User: The target is a bacterial DUF1330 domain-containing protein: MSANSEKKMFYALNMFDVVDLEKYLAYFSRLPEAAPQYGGRMVAFGRFRDNVAGDLAPRQVLFLVEWESEEAFNRFRDDPELADLHPLRESGTASYIWQTFDGSDMSDPTDVSLDDVLAVLKP

The starting design is a 68-residue minibinder: MKRYSDMSKEEQAKFIKELIPVVEKLKELGVPLDDLLEIIYDMMSNGFPAERFIEILKDLVKEVEKLQ

A model of the two together, with the target as the first chain:
């Protein structure tokens, strides 16, 4: 491919406990339609199994979303038409971790360069 | 049968209210919440008819109750 191979995947890590099921389901049930409209795709959904190493207190649920870009994620997060989603998420969950990561598309490992790896290590 | 996303906001609220007691019963019977969330996500993602979704979960309650 002669196009620029900058694969600007943007990951949003979600880990949390569910404490109000009605609020959380109201939020959760809108995601399959809303997230793709803003370029988001759920790539992993998981249940806590074990704490192999580290000091982070466990959460019940893992929910990893891949966004086309940071701008796409920000549009989802900040869109006034979705503003009612955030209170539902916040009241339905506890100990919520919502962290973002710059990444690269690892679906073709031959596209991962040494520069891509070294970029992760720079401050 | 309507998909959840095709419902009005009032219909969606009613659907969630009807869903909650079924999910709570499954939790009480020992079904892990994360399994329930995965099932719900899969059905919503595939555009599954909402009324059928509640029927399936109610049938699951009956099957799990037989195992008690």
């Amino acid at each position: 491919m002669s196009a620029n191979s900058e694969k600007k995947m943007f990951y949003a890590l979600n880990m949390f406990d569910v404490v109000d099921l009605e609020k959380y389901l109201a939020y959760f049930s809108r995601l399959p339609e809303a997230a793709p409209q803003y370029g988001g795709r759920m790539v992993a959904f998981g249940r806590f199994r074990d704490n192999v190493a580290g000091d982070l207190a466990p959460r019940q649920v893992l929910f990893l979303v891949e966004w086309e870009s940071e701008e796409a994620f920000n549009r989802f997060r900040d869109d006034p038409e979705l503003a009612d989603l955030h209170p539902l998420r916040e009241s339905g969950t506890a100990s919520y971790i919502w962290q973002t990561f710059d990444g690269s598309d690892m679906s073709d490992p031959t596209d991962v360069s040494l520069d891509d790896v070294l970029a992760v290590l720079k401050p | 049968m309507k998909r959840y996303s095709d419902m009005s906001k009032e219909e969606q609220a009613k659907f969630i209210k009807e869903l909650i007691p079924v999910v709570e019963k499954l939790k009480e019977l020992g079904v892990p919440l994360d399994d329930l969330l995965e099932i719900i996500y899969d059905m919503m993602s595939n555009g599954f008819p909402a009324e059928r979704f509640i029927e399936i979960l109610k049938d699951l309650v009956k099957e799990v109750e037989k195992l008690q």

How does it sit on the target?

Model: Every structure and effect here is a prediction, with no binding measurements behind it. The binder's first helix lays Ile16, Leu19, Ile20 and Val23 against target Leu21, Glu22, Leu25 and Ala26. Its second helix sets Leu37, Ile40, Tyr41 and Met44 on a largely nonpolar surface that includes target Tyr24, Phe28, Pro32, Met42 and Phe45. Binder Asp34 forms a salt bridge with target Arg47, and binder Tyr4 hydrogen-bonds to target Ser29.

User: What does Pro32Asp + Ser45Trp do to the binder?

Model: The binder's Pro32, in a loop, rests on target Arg47, while Ser45, in the second helix, only grazes the target's own Pro32. The variant is predicted to bind far worse, with no reliable placement on the target. Losing proline may loosen the loop, or tryptophan may crowd the interface; the two effects cannot be separated.

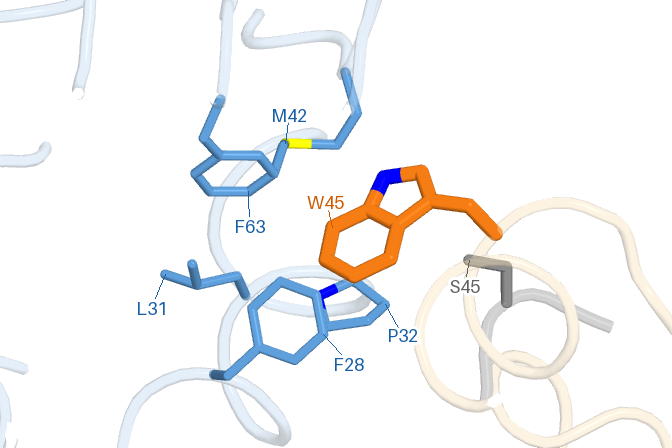
Ser45Trp, with the old side chain gray, the new one orange, and target Phe28, Leu31, Pro32, Met42 and Phe63 blue. Only one of the repeated predictions is pictured each time, with dashes for its possible hydrogen bonds; only those that persist from model to model count as bonds in the text.

User: What about Gln12Phe + Ile20Leu?

Model: Both lie in the first helix, where Gln12 has no lasting target contact and Ile20 touches target Leu21 and Glu22. The pair comes out far behind in the prediction, and no dependable complex emerges. An exposed aromatic ring or leucine's different branching could be responsible.

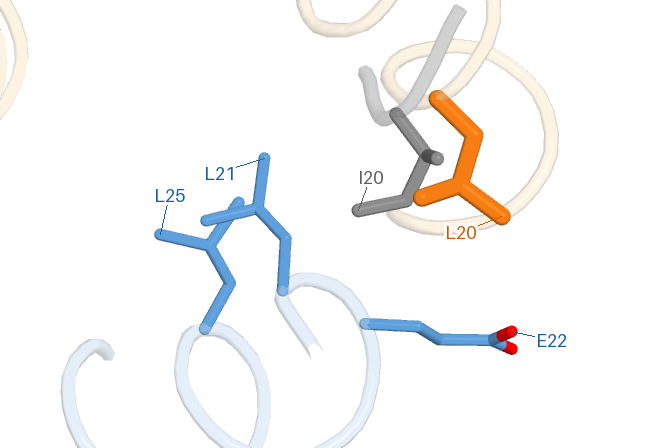
Ile20Leu, overlaid on the earlier design's pose, beside target Leu21, Glu22 and Leu25.

User: How does Glu38Phe fare?

Model: Glu38, in the second helix, lies against target Phe45. The predicted effect is positive, and this variant becomes the incumbent, the design that further mutations build on and are compared with. Phe38 meets the same target residue, and an aromatic ring plausibly suits that nonpolar neighbour better than a carboxylate does.

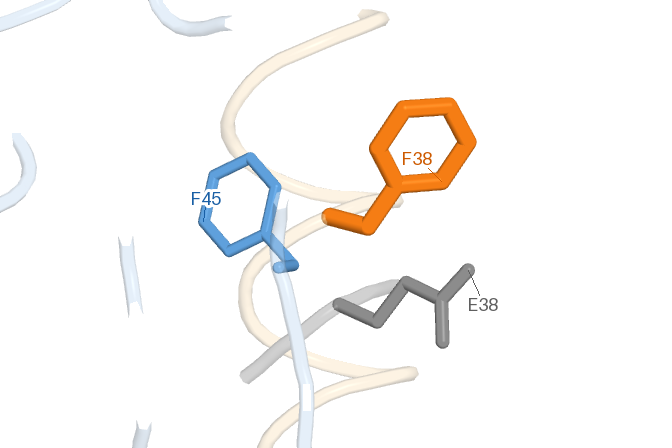
Glu38Phe beside target Phe45.

User: And Ile16Tyr + Lys17Tyr?

Model: In the incumbent's first helix, Ile16 contacts target Glu22, Leu25 and Ala26, and Lys17 forms a salt bridge with that same glutamate. The predicted effect is strongly negative, leaving the binder's position uncertain. Two large rings may not fit between the helices, and the charge pair is removed too.

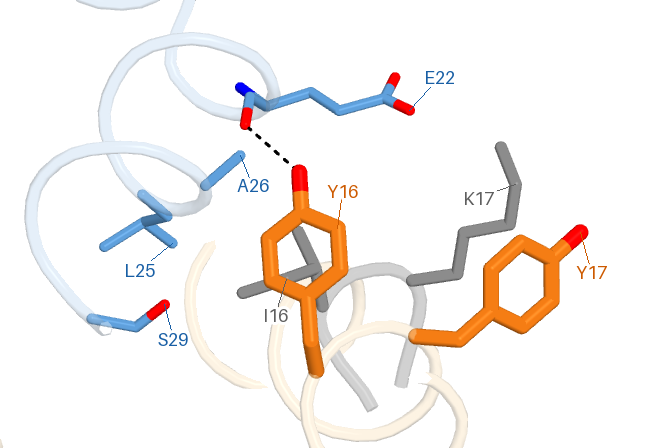
Ile16Tyr + Lys17Tyr with target Glu22, Leu25, Ala26 and Ser29.

User: What happens with Arg3Lys?

Model: Arg3 sits in the binder's opening loop without a consistent partner on the target. Predicted binding is essentially unchanged, so the incumbent stays. Lys3 does form a salt bridge with target Glu33, but a charge pair on a loop may gain little in competition with water.

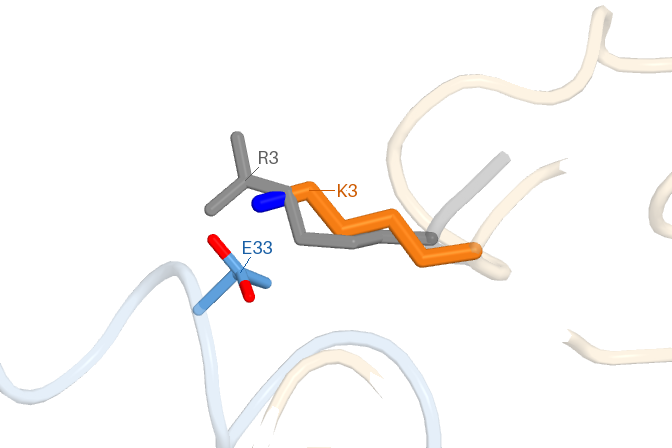
Arg3Lys near target Glu33.

User: How about Leu37Arg?

Model: Leu37, in the second helix, nestles among target Tyr24, Phe28 and Phe45. This variant is predicted to bind much worse and finds no convincing docked position. The likely cause is a long, charged side chain entering an aromatic patch that suits a compact hydrophobic one.

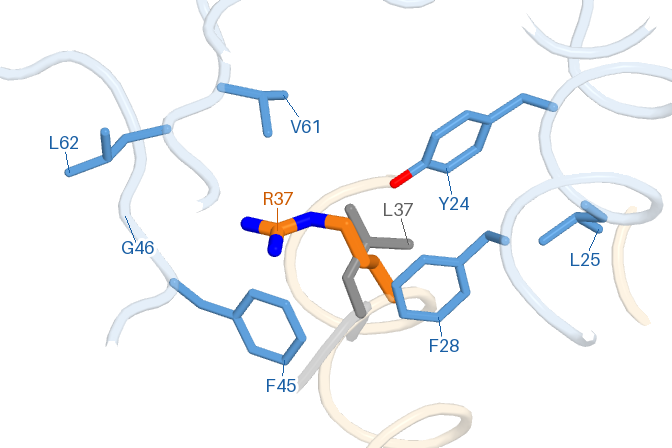
Leu37Arg among target residues including Tyr24, Phe28, Phe45 and Val61.

User: What does Glu24Ile do?

Model: Glu24, in the first helix, touches target Leu21. The variant comes out behind in the prediction. Ile24 still touches that leucine, but contacts shift elsewhere: binder Ile16 trades target Glu22 and Leu25 for Ser29, binder Val23 reaches target Leu25, and binder Ser5 loses its hydrogen bond to target Glu33. This suggests that the helix settles into a less favorable position.

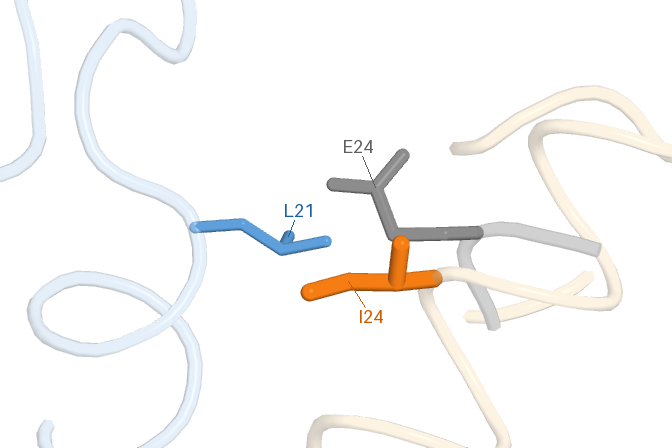
Glu24Ile next to target Leu21.

User: What about Tyr41Phe?

Model: Tyr41, in the second helix, spans target Phe28, Pro32, Met42 and Phe45. Removing its hydroxyl has a large negative predicted effect here. Phe41 keeps the first three contacts but loses target Phe45. The ring may sit differently in this incumbent, although that loss hardly explains so large a drop.

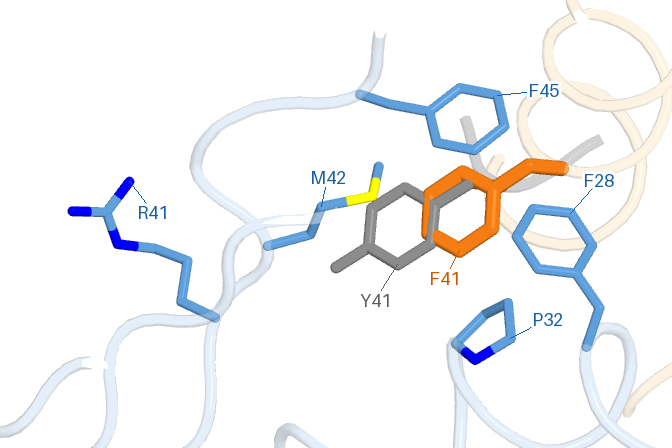
Tyr41Phe with target Phe28, Pro32, Arg41, Met42 and Phe45.

User: And Ile20Ala?

Model: Ile20 rests against target Leu21 and Glu22. With alanine there, the design is predicted to bind better and becomes the incumbent, retaining Phe38. Ala20 touches only target Glu22, while binder Val23 gains target Leu25. A smaller side chain may let the first helix seat more comfortably. The Val23 contact alone is unlikely to be the explanation, since Glu24Ile produces it too.

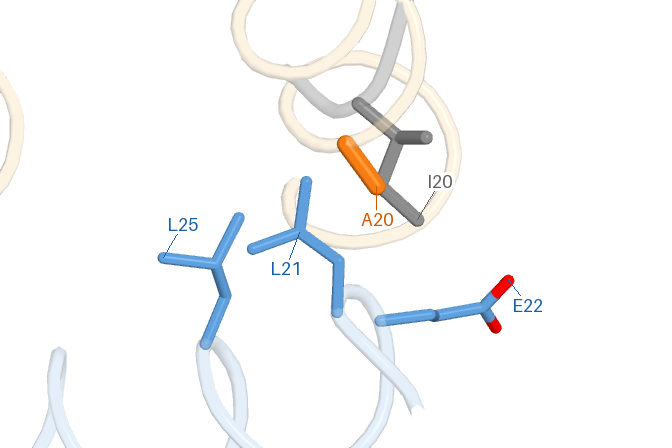
Ile20Ala facing target Leu21, Glu22 and Leu25.

User: How does Phe38Glu + Met44Leu compare?

Model: Both are in the second helix, with Phe38 on target Phe45 and Met44 on target Ser29 and Pro32. The pair comes out ahead in the prediction, and both mutations carry forward alongside Ala20. Each new residue keeps its predecessor's partners, and binder Tyr41 adds target Leu31. Since phenylalanine earlier outperforms glutamate at 38, leucine may supply the gain, but no variant isolates it.

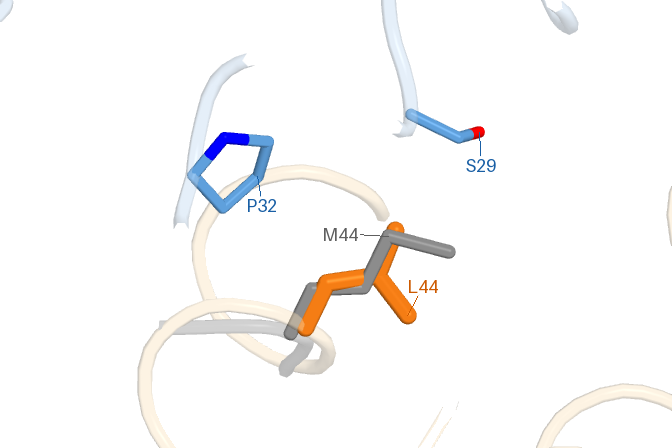
Met44Leu against target Ser29 and Pro32.

User: What happens with Ala20Asn + Val23Trp?

Model: On the first helix, Ala20 touches target Glu22, and Val23 touches target Leu21 and Leu25. The predicted effect is sharply negative, with no trustworthy bound arrangement. Both mutations add bulk where the helices meet, so crowding is plausible, though neither can be blamed alone.

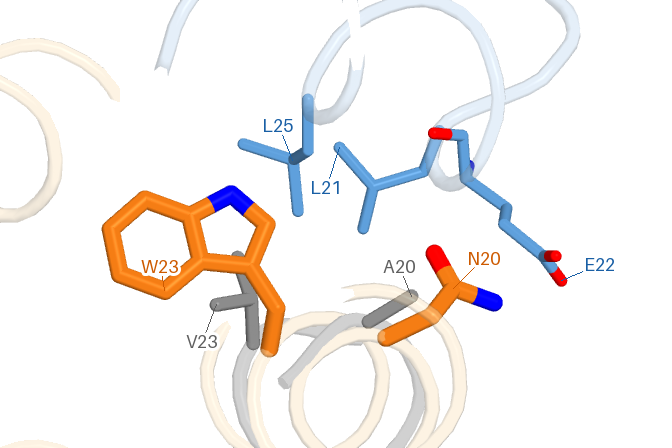
Ala20Asn + Val23Trp, overlaid on the earlier design's pose, with target Leu21, Glu22 and Leu25.

User: How about Tyr41Met?

Model: Tyr41 now contacts target Phe28, Leu31, Pro32, Met42 and Phe45. The methionine variant is predicted to bind worse. Met41 keeps all of these except Leu31, and binder Glu38 leaves target Phe45; a new salt bridge between binder Lys9 and target Asp84 does not make up the difference. A flexible chain probably fills this broad site less well than a flat ring.

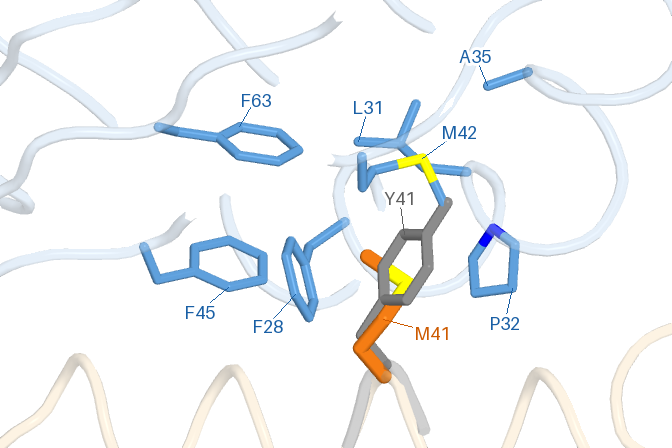
Tyr41Met amid target residues including Phe28, Leu31, Pro32, Met42 and Phe45.

User: What does Leu44Met + Phe53Ile do?

Model: Leu44 lies on target Ser29 and Pro32, while Phe53, in the third helix, has no persistent target contact. The predicted effect is positive, making this the incumbent. Met44 keeps the same partners, Ile53 also lacks a regular one, and binder Glu24 loses target Leu21. These contacts do not explain the gain. Ile53 might adjust the binder's internal packing, but its share cannot be separated from that of Met44.

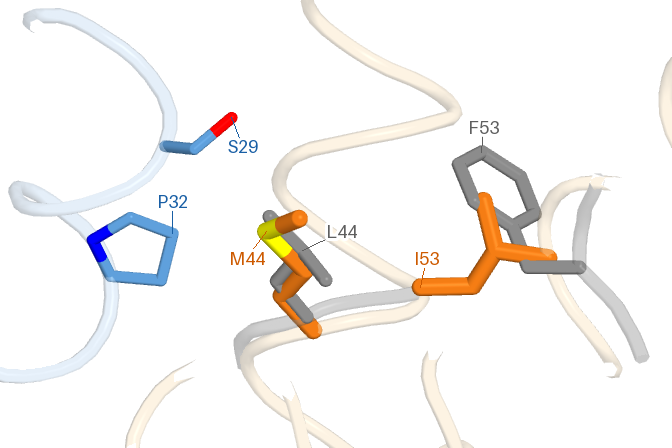
Leu44Met + Phe53Ile, shown with target Ser29 and Pro32.

User: And Lys17Glu?

Model: Lys17, in the first helix, pairs with the opposite charge of target Glu22. The variant comes out about level in the prediction and is not carried forward. Glu17 puts a negative charge near that target glutamate with no evident cost, perhaps because water screens the pair.

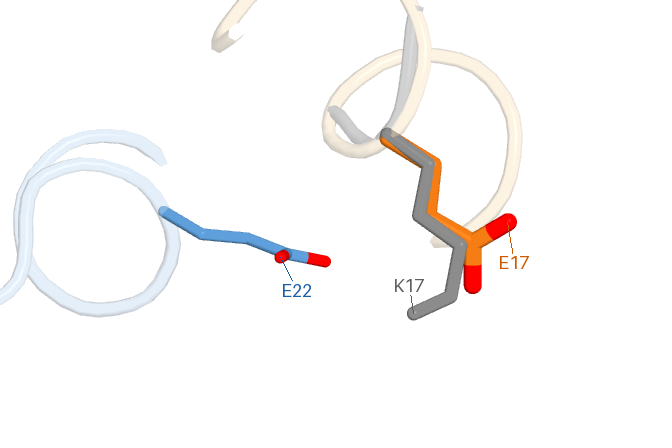
Lys17Glu beside target Glu22.

User: What does Tyr41Phe do in this incumbent?

Model: Tyr41 still touches target Phe28, Leu31, Pro32, Met42 and Phe45. The predicted effect is roughly neutral, and tyrosine stays. Phe41 retains all those partners, and binder Asp34 gains target Phe45. The design in which this mutation is so costly has Ile20, Phe38 and Phe53, so the hydroxyl's importance appears to depend on the rest of the binder.

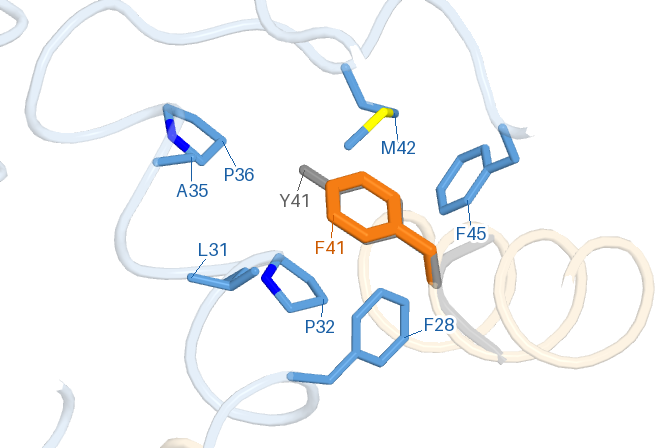
Tyr41Phe surrounded by target residues including Phe28, Leu31, Pro32, Met42 and Phe45.

User: What about Leu19Pro + Tyr41Gln?

Model: Leu19, in the first helix, leans on target Leu25, and Tyr41 covers the patch around target Phe28 and Met42. The variant falls far behind in the prediction, without a credible binding position. Proline tends to break helices and glutamine replaces a ring with a polar amide, so either could do the damage.

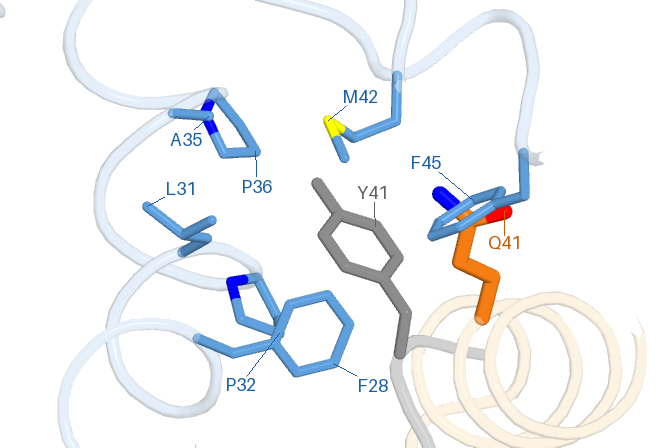
Tyr41Gln, overlaid on the earlier design's pose, with target residues including Phe28, Pro32, Met42 and Phe45.

User: How does Ser5Lys fare?

Model: Ser5, in the opening loop, touches target Glu33 and hydrogen-bonds to it. The variant is predicted to bind about as well as the incumbent, which stays. Lys5 keeps the contact but loses the hydrogen bond, suggesting that this bond contributes little on its own.

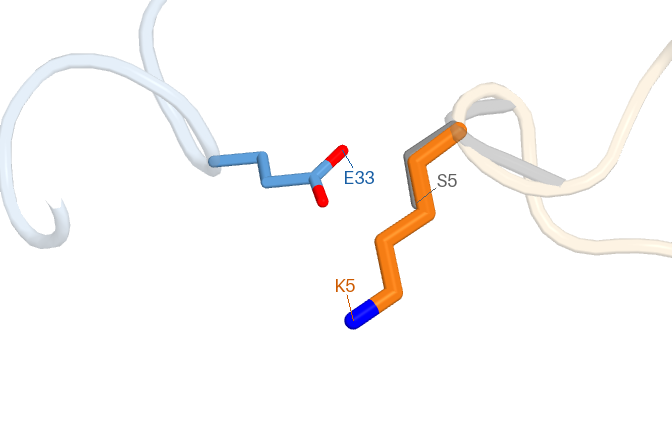
Ser5Lys next to target Glu33.

User: Which design is best overall?

Model: The incumbent produced by Leu44Met + Phe53Ile, with this sequence: MKRYSDMSKEEQAKFIKELAPVVEKLKELGVPLDDLLEIIYDMMSNGFPAERIIEILKDLVKEVEKLQ

It is predicted to bind far better than the start, and its interface is modelled with confidence. Because positions 38 and 44 return to their starting residues, its net difference is just Ile20Ala + Phe53Ile.

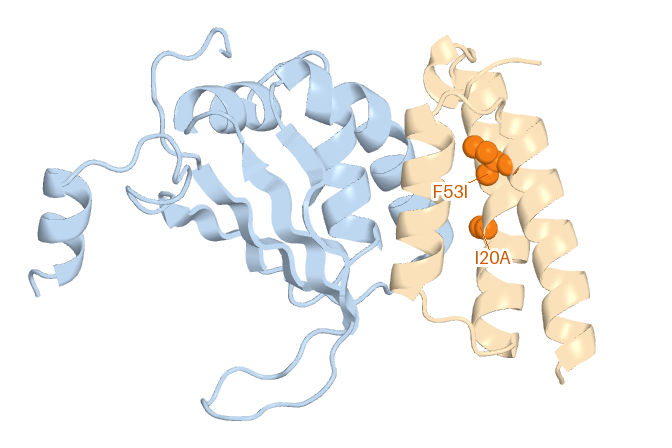
The whole final complex, with the target pale blue, the binder pale orange, and the side chains that differ from the start as orange spheres.

User: What does this target want from a binder?

Model: The predictions favor two helices presenting closely fitted hydrophobic side chains. On the second, that means Leu37 against target Tyr24, Phe28, Phe45 and Phe63, Ile40 on target Phe28, and an aromatic ring at 41. Tyrosine is the dependable choice there: phenylalanine matches it in only one setting, and methionine trails. Methionine or leucine serves at binder position 44, and the advantage of phenylalanine at 38 proves dispensable.

On the first helix, they favor Ile16, Leu19 and Val23 around target Leu25, with a small alanine at 20 and glutamate over isoleucine at 24. The best design also carries Ile53 outside the interface and pairs binder Asp34 and Asp35 with target Arg47, though no variant tests these individually. The mutations at binder positions 3, 5 and 17 make little predicted difference.

The predictions argue against arginine at binder position 37. Less certainly, because the mutations come in pairs, they also argue against bulkier side chains on the first helix's contact face, proline within that helix, glutamine at 41, aspartate at 32 and tryptophan at 45.